# Side-chain changes in a nanobody directed at SsuB

The starting design was a 117-residue nanobody modelled against SsuB, the aliphatic sulfonates import ATP-binding protein from Eubacteriales. All structures and outcomes here came from comparing computed predictions, and none was measured.

Target sequence: MNIRIRNLSKSYGKEEIFKNFNIEFHDDKINCIIGRSGCGKSTLLNIIAKLTEVQSGEISGISLKDISYVFQEDRLIEWITVKENLEIALKGYFDKTIINEKVDEVLKLVGIYDIKNKYPNALSGGMRQRVNIARAFGKPSKVILMDEPFKSLDYKLKYTIIDEFKNLLEKEKRMVILVTHDLDEAIYFRGNIFVLKNKPAEIAGVFNENLDKCKDKILEIM

Starting binder sequence: QLQLVESGGGLVQAGGSMRLSCAASGSLDDYLDGWHRQAPGKQRELVAAIVDDLTYYDDSVKGRFTISRDNTKNTVYLQMNSLKVEDTAVYYCARHDTDRRYGKEYWGQGTQVTVSS

Here is the predicted structure of the unmutated complex.
């Protein structure tokens, strides 16, 4: 499965974010997009998800029903339980008669079944993020888009949750396109790293092997 | 273009009733809908919300306000009974995507509710 973006142009008023921009993602590895704040990383994800209109260009290899999106903010509905948050997210993908079973399965898969009846405001940030991941994984999507999904987590907790996420991907394969400004995060995934730079945005480099040895070069071109 | 259009506001005497309507484009099924209000000099606050069968009410309005949906008219209602002067505010219809655009917010322009003593 490949996602291709061809000749993409996107502006907000006079500010050009993309001009004749091209990029291709493969499902062989996790795809990480890195770059400085404001270089268009979140805009690119929103364009792929059809959440933002573009001036021109085309996106191929994906349909809207195949996308789960983990936004920068967890966007949990605070006045219903964890289980109810998942039920709401999954209702368009499963018959009403099996939704409860599917929710229980994904909560067990992520290891958070014991909090299913708690409300989001009673959860730690790490537990909220695990719920956020469970919500995205519970959808039978082929692609997961992630916008700075580990930004608010302390160092130890972040890598614990990243390891849990990698283990989930071993069990249930999904194409992942992840945006982050944290190069150590991107290297830790051992995937494809796309470096975005400038306005309008350009691909300054693509790295997919020997990433530990590439760290200094990636920092230089950022 | 996803626009929300509120109607039904106006002047009402304390103890009276009023029904606000929020006309929405498209289906109601993939959205959490809510009513917020902003009194003069105060921050906007969530008053009532609905997603599927689940409803929420702020403590200040429980038992007096009822949120509901009419899928045939793609309209969300706020029935306000036993109105108090402190309910005076601009009321906004808001919508949150619960599917593909999860958490994306859409807002109406607001409708004034004024409760006189």
């Amino acid at each position: 499965m490949n996602i291709r973006i061809r000749n993409l142009s996107k502006s907000y008023g006079k500010e050009e974010i993309f001009k004749n921009f091209n990029i291709e993602f493969h499902d062989d590895k996790i795809n990480c997009i890195i770059g400085r704040s404001g270089c268009g990383k979140s805009t690119l994800l929103n364009i792929i998800a059809k959440l933002t209109e573009v001036q021109s260009g085309e996106i191929s290899g994906i349909s809207l029903k195949d996308i789960s999106y983990v936004f920068q903010e967890d966007r949990l509905i605070e006045w219903i339980t964890v289980k109810e948050n998942l039920e709401i997210a999954l209702k368009g993908y499963f018959d009403k008669t099996i939704i409860n079973e599917k929710v229980d399965e994904v909560l067990k898969l992520v290891g958070i079944y014991d909090i299913k009846n708690k409300y989001p405001n009673a959860l730690s940030g790490g537990m909220r993020q695990r719920v956020n991941i469970a919500r995205a994984f519970g959808k039978p999507s082929k692609v997961i888009l992630m916008d700075e999904p580990f930004k608010s987590l302390d160092y130890k907790l972040k890598y614990t949750i990243i390891d849990e996420f990698k283990n989930l991907l071993e069990k249930e394969k999904r194409m992942v396109i992840l945006v982050t400004h944290d190069l150590d995060e991107a290297i830790y995934f051992r995937g494809n790293i796309f470096v975005l730079k400038n306005k309008p945005a350009e691909i300054a480099g693509v790295f997919n092997e020997n990433l530990d040895k590439c760290k200094d070069k990636i920092l230089e071109i950022m | 273009q996803l626009q929300l259009v509120e109607s039904g506001g106006g002047l009402v005497q304390a103890g009276g009733s009023m029904r606000l309507s929020c006309a929405a484009s498209g289906s109601l099924d993939d959205y959490l809908d809510g009513w917020h209000r902003q009194a003069p000099g105060k921050q906007r606050e969530l008053v009532a919300a609905i997603v599927d069968d689940l409803t929420y009410y702020d403590d200040s309005v429980k038992g007096r306000f009822t949120i509901s949906r009419d899928n045939t008219k793609n309209t969300v209602y706020l029935q306000m009974n036993s109105l108090k002067v402190e309910d005076t505010a601009v009321y906004y219809c808001a919508r949150h995507d619960t599917d593909r655009r999860y958490g994306k917010e859409y807002w109406g322009q607001g409708t004034q509710v004024t409760v006189s003593s």

Numbering runs sequentially along each chain, without an antibody scheme. The binder's L32 in CDR1 and A49, V51 and Y56 in CDR2 gathered around W79, in a target loop. Nearby, binder D52 formed a salt bridge with target K91. CDR3 covered a second patch, with R101 against target L51 and Y102 against target F71, R75 and R135.

Each mutant was made from the best design so far, called the baseline, and compared with it.

## T55Y+T98W+G103D

Binder T55 grazed target W79, T98 rested on target I88, and G103 lay at the edge of target R75. The mutant was predicted to bind about as well as the starting design, which remained the baseline. W98 reached target A89 as well as I88, while Y55 and D103 made only glancing contacts. The added bulk brought no evident net gain.

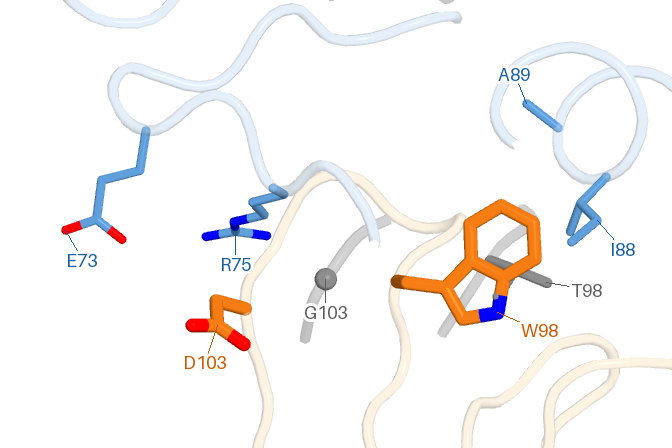
T98W and G103D are shown with old side chains in gray, new ones in orange, and target E73, R75, I88 and A89 in blue. Each close-up shows one of several predicted models, with close polar atoms joined by dashes; the discussion ignores those that don't recur across predictions.

## R101G+Y102F

In CDR3, R101 touched target L51 and hydrogen-bonded to the backbone of target K50, while Y102 lay against target F71, R75 and R135. Together the changes strengthened predicted binding, and this mutant became the baseline. F102 kept the same neighbours without the backbone hydrogen bond to target R75, and G101 made little contact. The contacts alone did not explain the gain, though the arginine or the tyrosine hydroxyl may have been costly to bury.

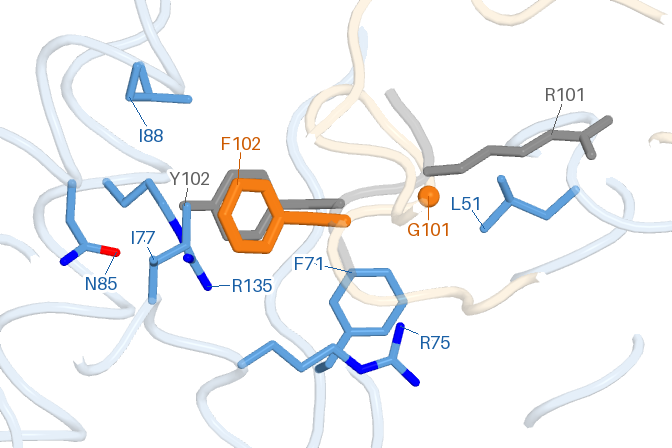
Y102F and R101G are shown with target L51, F71, R75 and R135.

## L32V+F102Q+K104D

Binder L32 sat against target I77 and W79, and F102 against target F71, R75 and R135, whereas K104 had no lasting partner. The predicted effect was weaker binding. V32 traded target I77 for I88, and Q102 gave up the ring's packing, instead touching target L51 and making a backbone hydrogen bond to R75. Binder D99 and R100 also lost contacts. Removing the aromatic ring was a plausible cause, but was not tested alone.

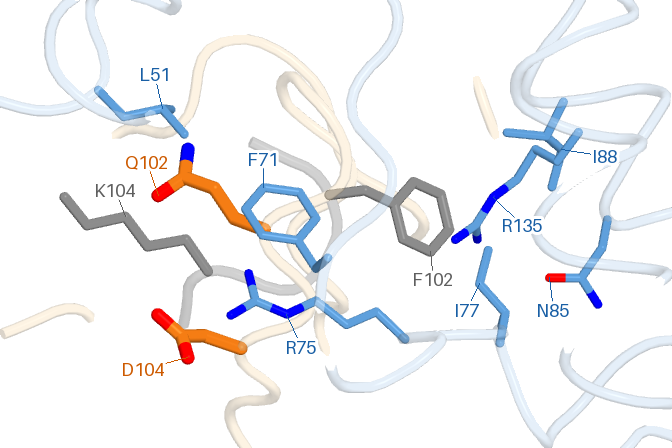
F102Q and K104D are shown with target L51, F71, R75 and R135.

## L32E+L54P

Binder L32 contacted target I77 and W79, and L54, in CDR2, leaned on target E84. Built from the baseline, this mutant was predicted to be a far weaker binder. It could not be placed reliably on the target. A carboxylate beside nonpolar residues is usually costly, and proline may have distorted CDR2.

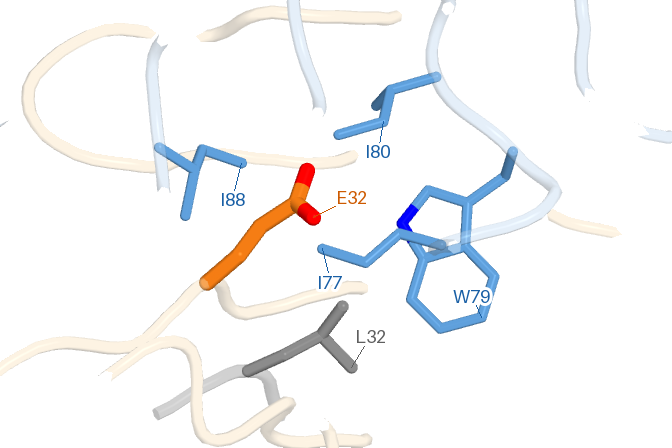
L32E is shown with target I77, W79, I80 and I88.

## L54I+R100K

Binder L54 met target E84, while R100, in CDR3, lay along target L64 and hydrogen-bonded to the backbone of target A49. These changes weakened predicted binding. Both new side chains only skimmed the target, and the salt bridge from binder D99 to target K139 disappeared. Shape probably mattered even with chemical class preserved: isoleucine branches earlier than leucine, and lysine lacks arginine's flat hydrogen-bonding group.

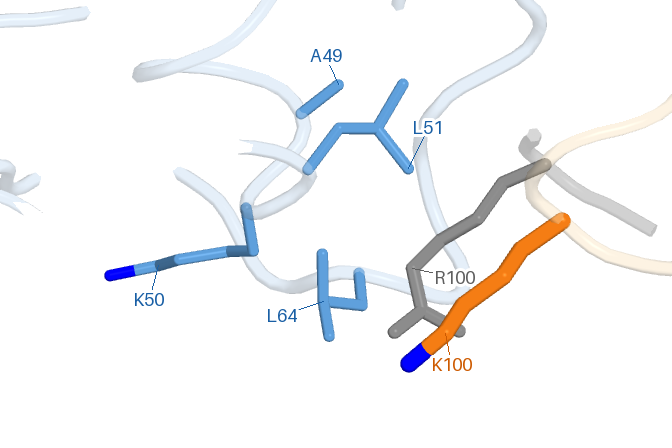
R100K is shown with target A49, K50, L51 and L64.

## L32F+L54V+R100G

Binder L32 adjoined target I77 and W79, L54 met target E84, and R100 reached target A49 and L64. The computed result was much weaker binding, with no dependable arrangement of the complex. Phenylalanine may have crowded the target loop, or the two smaller residues may have removed support.

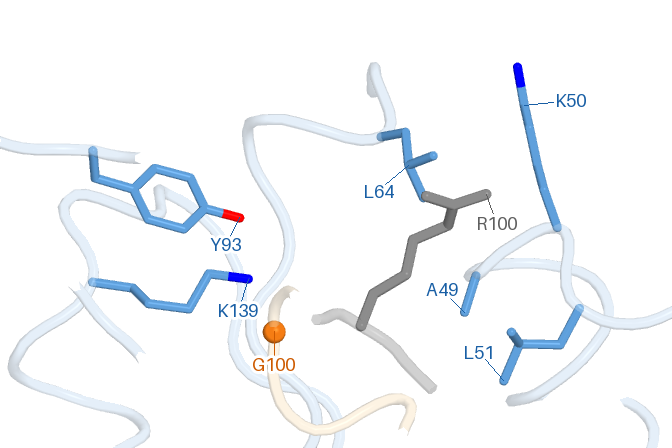
R100G is shown with target A49, L64, Y93 and K139.

## D52N+D99S+F102R

Binder D52 and D99 formed salt bridges with target K91 and K139, respectively, and F102 lay among target F71, R75 and R135. The mutant was predicted to bind far more weakly than the baseline, and its position was uncertain. Removing two acids and adding an arginine plausibly made the binder too positive for these basic surroundings.

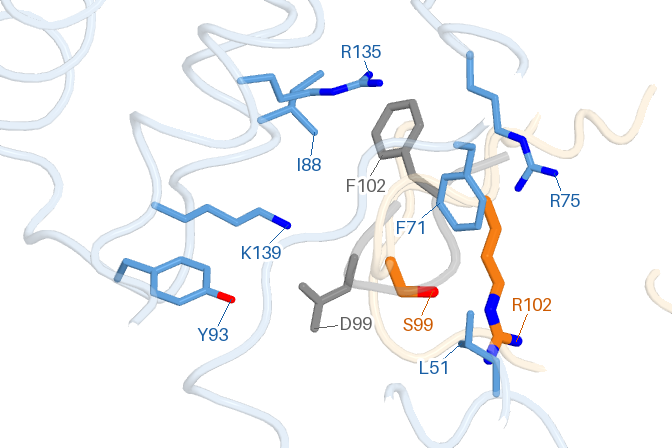
F102R and D99S are shown with target F71, R75, R135 and K139.

## D53F+L54Q+G103T

Binder D53 and G103 lightly brushed target K96 and R75, respectively, while L54 rested on target E84. The three changes greatly weakened predicted binding. No trustworthy complex emerged, so contacts offered no explanation. Aspartate and glycine often support turns, and replacing them may have altered the loops.

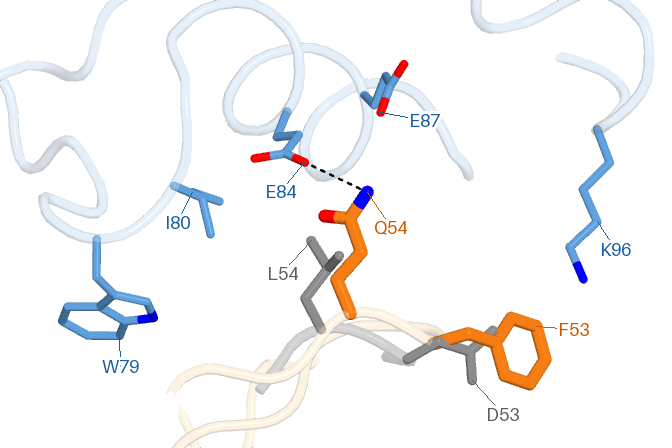
L54Q and D53F are shown with target W79, I80, E84, E87 and K96.

## V51I+D52E+G101Y

Binder V51 touched target W79 and I88, D52 paired with target K91, and G101 scarcely reached target L51 and F71. The expected effect was stronger binding, and all three changes entered the baseline.

Y101 spread across target A49, L51, I67, Y69 and F71 and made a backbone hydrogen bond to R75. I51 lay against target I88 and K91, and E52 kept the salt bridge. Binder L32, R100 and F102 gained contacts, although D99 lost its bridge to target K139. Filling a largely nonpolar patch with a ring probably helped, but the CDR2 changes may have contributed.

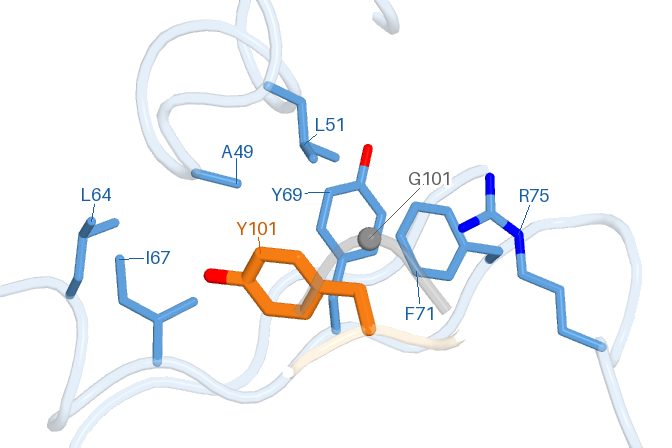
G101Y is shown with target A49, L51, I67, Y69, F71 and R75.

## G34Y+Y101N

G34, in CDR1, lay just within reach of target W79, and Y101 covered the patch around target I67 and F71. This mutant was the weaker binder in the prediction. Y34 found no steady partner, while N101 touched target R135 and hydrogen-bonded to the backbone of target Y69. The binder shifted, gaining CDR2 contacts and losing CDR1 contacts. Asparagine was probably too small and polar to replace the ring, though G34Y may also have cost something.

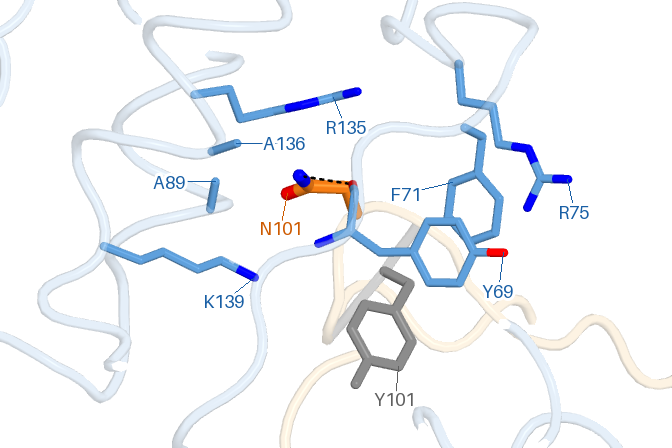
Y101N is shown with target Y69, F71, R75 and R135.

## E52Y+A94V+R100K

Binder E52 paired with target K91, A94 grazed target W79, and R100 touched target L64 and made a backbone hydrogen bond to target K139. The changes sharply weakened modelled binding. Y52 and K100 stayed against target K91 and L64 without those polar links, and V94 had no persistent contact. The binder moved, breaking the bridge from its D30 to target K91 and loosening L32. The penalty may have reflected this wider rearrangement.

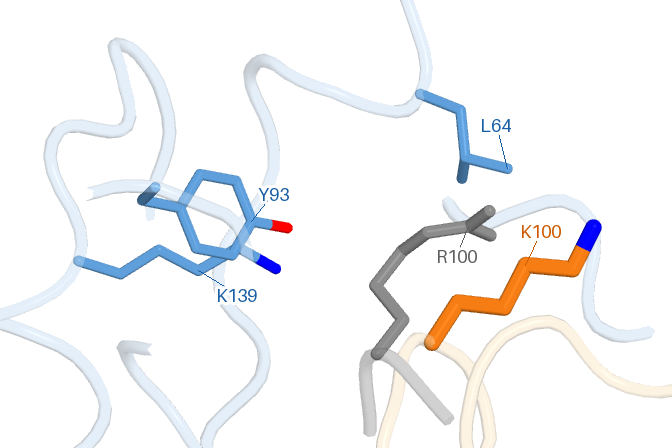
R100K is shown with target L64, Y93 and K139.

## Y56E+E105R

Binder Y56 rested on target E84 and hydrogen-bonded to target E87, while E105, in CDR3, lay against target W79 and hydrogen-bonded to it. Binding was predicted to become much weaker, and no clear binding geometry remained. E56 would have faced two target glutamates, and R105 could not have accepted a side-chain hydrogen bond from the tryptophan. Either could have been responsible.

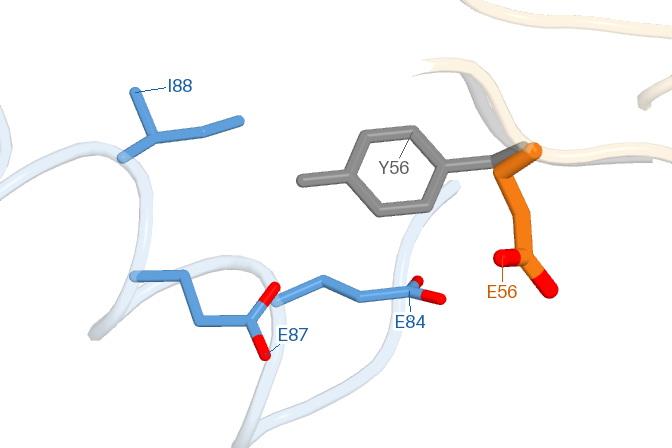
Y56E is shown overlaid on the baseline pose, with target E84, E87 and I88.

## Y101R

Binder Y101 contacted target A49, L51, I67, Y69 and F71. With this single change, the mutant was predicted to be a far weaker binder, and its placement was unreliable. The comparison isolated the importance of position 101 in this baseline. A flexible cation probably suited the nonpolar patch, bordered by target R75, much less than an aromatic ring did.

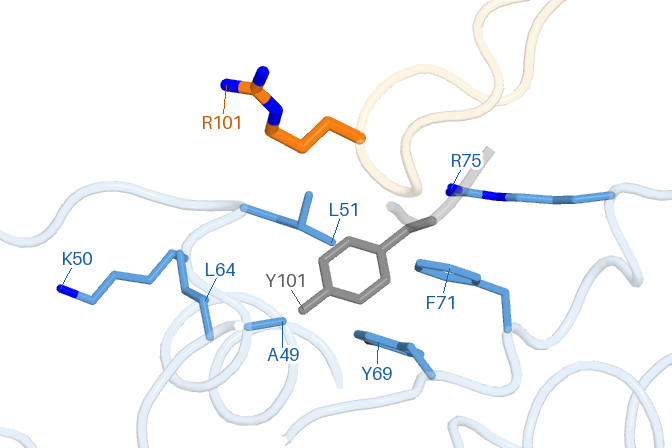
Y101R is shown overlaid on the baseline pose, with target A49, L51, Y69, F71 and R75.

## I51A

Binder I51, in CDR2, lay against I88 and K91 on a target helix. The change strengthened predicted binding and was carried into the baseline. A51 kept contact with target K91 but not I88, and binder E52 lost its salt bridge. These losses did not explain the improvement; perhaps the smaller side chain let neighbouring residues settle more comfortably.

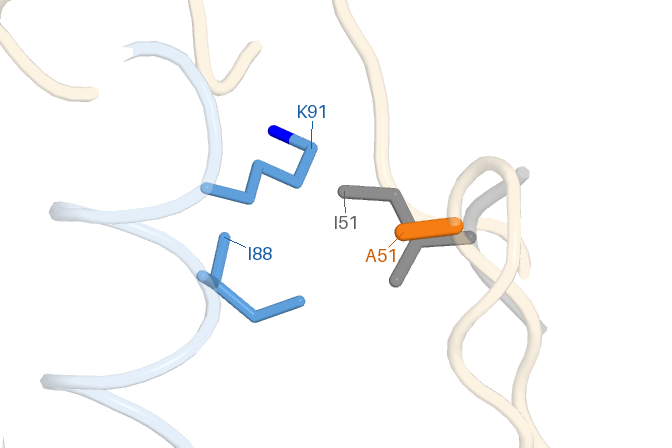
I51A is shown with target I88 and K91.

## D30T+Y56A+R100P

Binder D30 bridged to target K91, Y56 engaged target E84, E87 and I88, and R100 made a backbone hydrogen bond to target K139. The predicted consequence was much weaker binding. T30 lost contact, A56 hardly reached target E84, and P100 made a backbone hydrogen bond to target R75. The binder shifted, and its L32 and Y101 lost part of their packing. New contacts, including a restored E52 salt bridge, apparently did not compensate.

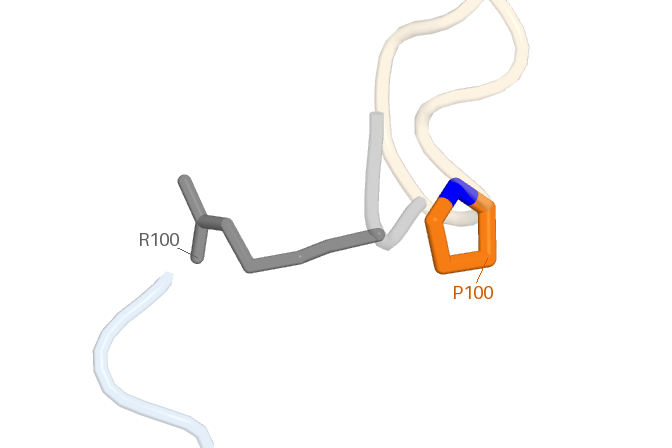
R100P is shown with the old binder overlaid on the new pose and no target residue near enough to draw.

## D33S+L54Y+R100W

Binder D33 brushed target W79, L54 lay against target E87 and K91, and R100 had its backbone hydrogen bond to target K139. The mutant was computed to bind far more weakly than the baseline, and no convincing complex was obtained. The two large rings may have been difficult to accommodate, although the changes were not separated.

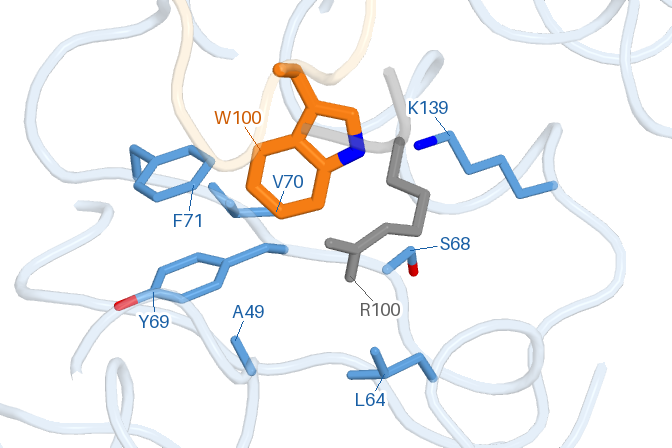
R100W is shown overlaid on the baseline pose, with target L64, Y69, F71 and K139.

## V51A+D52E+R101Y+Y102F

The best design overall was the baseline left by I51A. It differed from the start at four positions and was predicted to bind far more strongly, with a confidently modelled interface.

Final binder sequence: QLQLVESGGGLVQAGGSMRLSCAASGSLDDYLDGWHRQAPGKQRELVAAIAEDLTYYDDSVKGRFTISRDNTKNTVYLQMNSLKVEDTAVYYCARHDTDRYFGKEYWGQGTQVTVSS

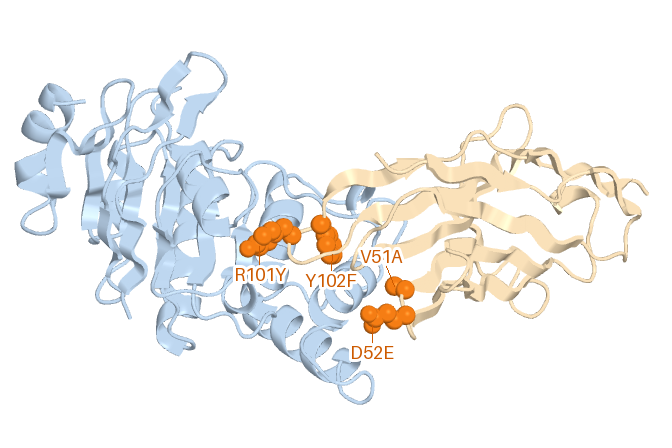
The whole final complex is shown with the target in pale blue, the binder in pale orange, and side chains that differ from the start as orange spheres.

## What the predictions favored

The predictions favored two aromatic residues in CDR3: Y101 over target A49, L51, I67, Y69 and F71, and F102 against target I77, I88, A89 and R135. In CDR2, they preferred alanine to isoleucine at position 51. Only positions 51 and 101 were changed alone, so the other preferences rested on contacts and combined changes.

Around target W79, the favored binder offered an aliphatic L32, framework H36 and L46, and a hydrogen bond from E105. Y56 supplied a ring and a hydrogen bond against the target helix bearing E84 and E87. Acidic D30 and D53 paired with target K91 and K96, whereas the salt bridge from position 52 was dispensable.

The changes to avoid were arginine or asparagine in place of Y101 and, less certainly, polar or charged replacements for L32 and F102, or loss of the Y56 ring. Every mutant that replaced binder L54 or R100 was also predicted to bind more weakly, which argued for keeping both.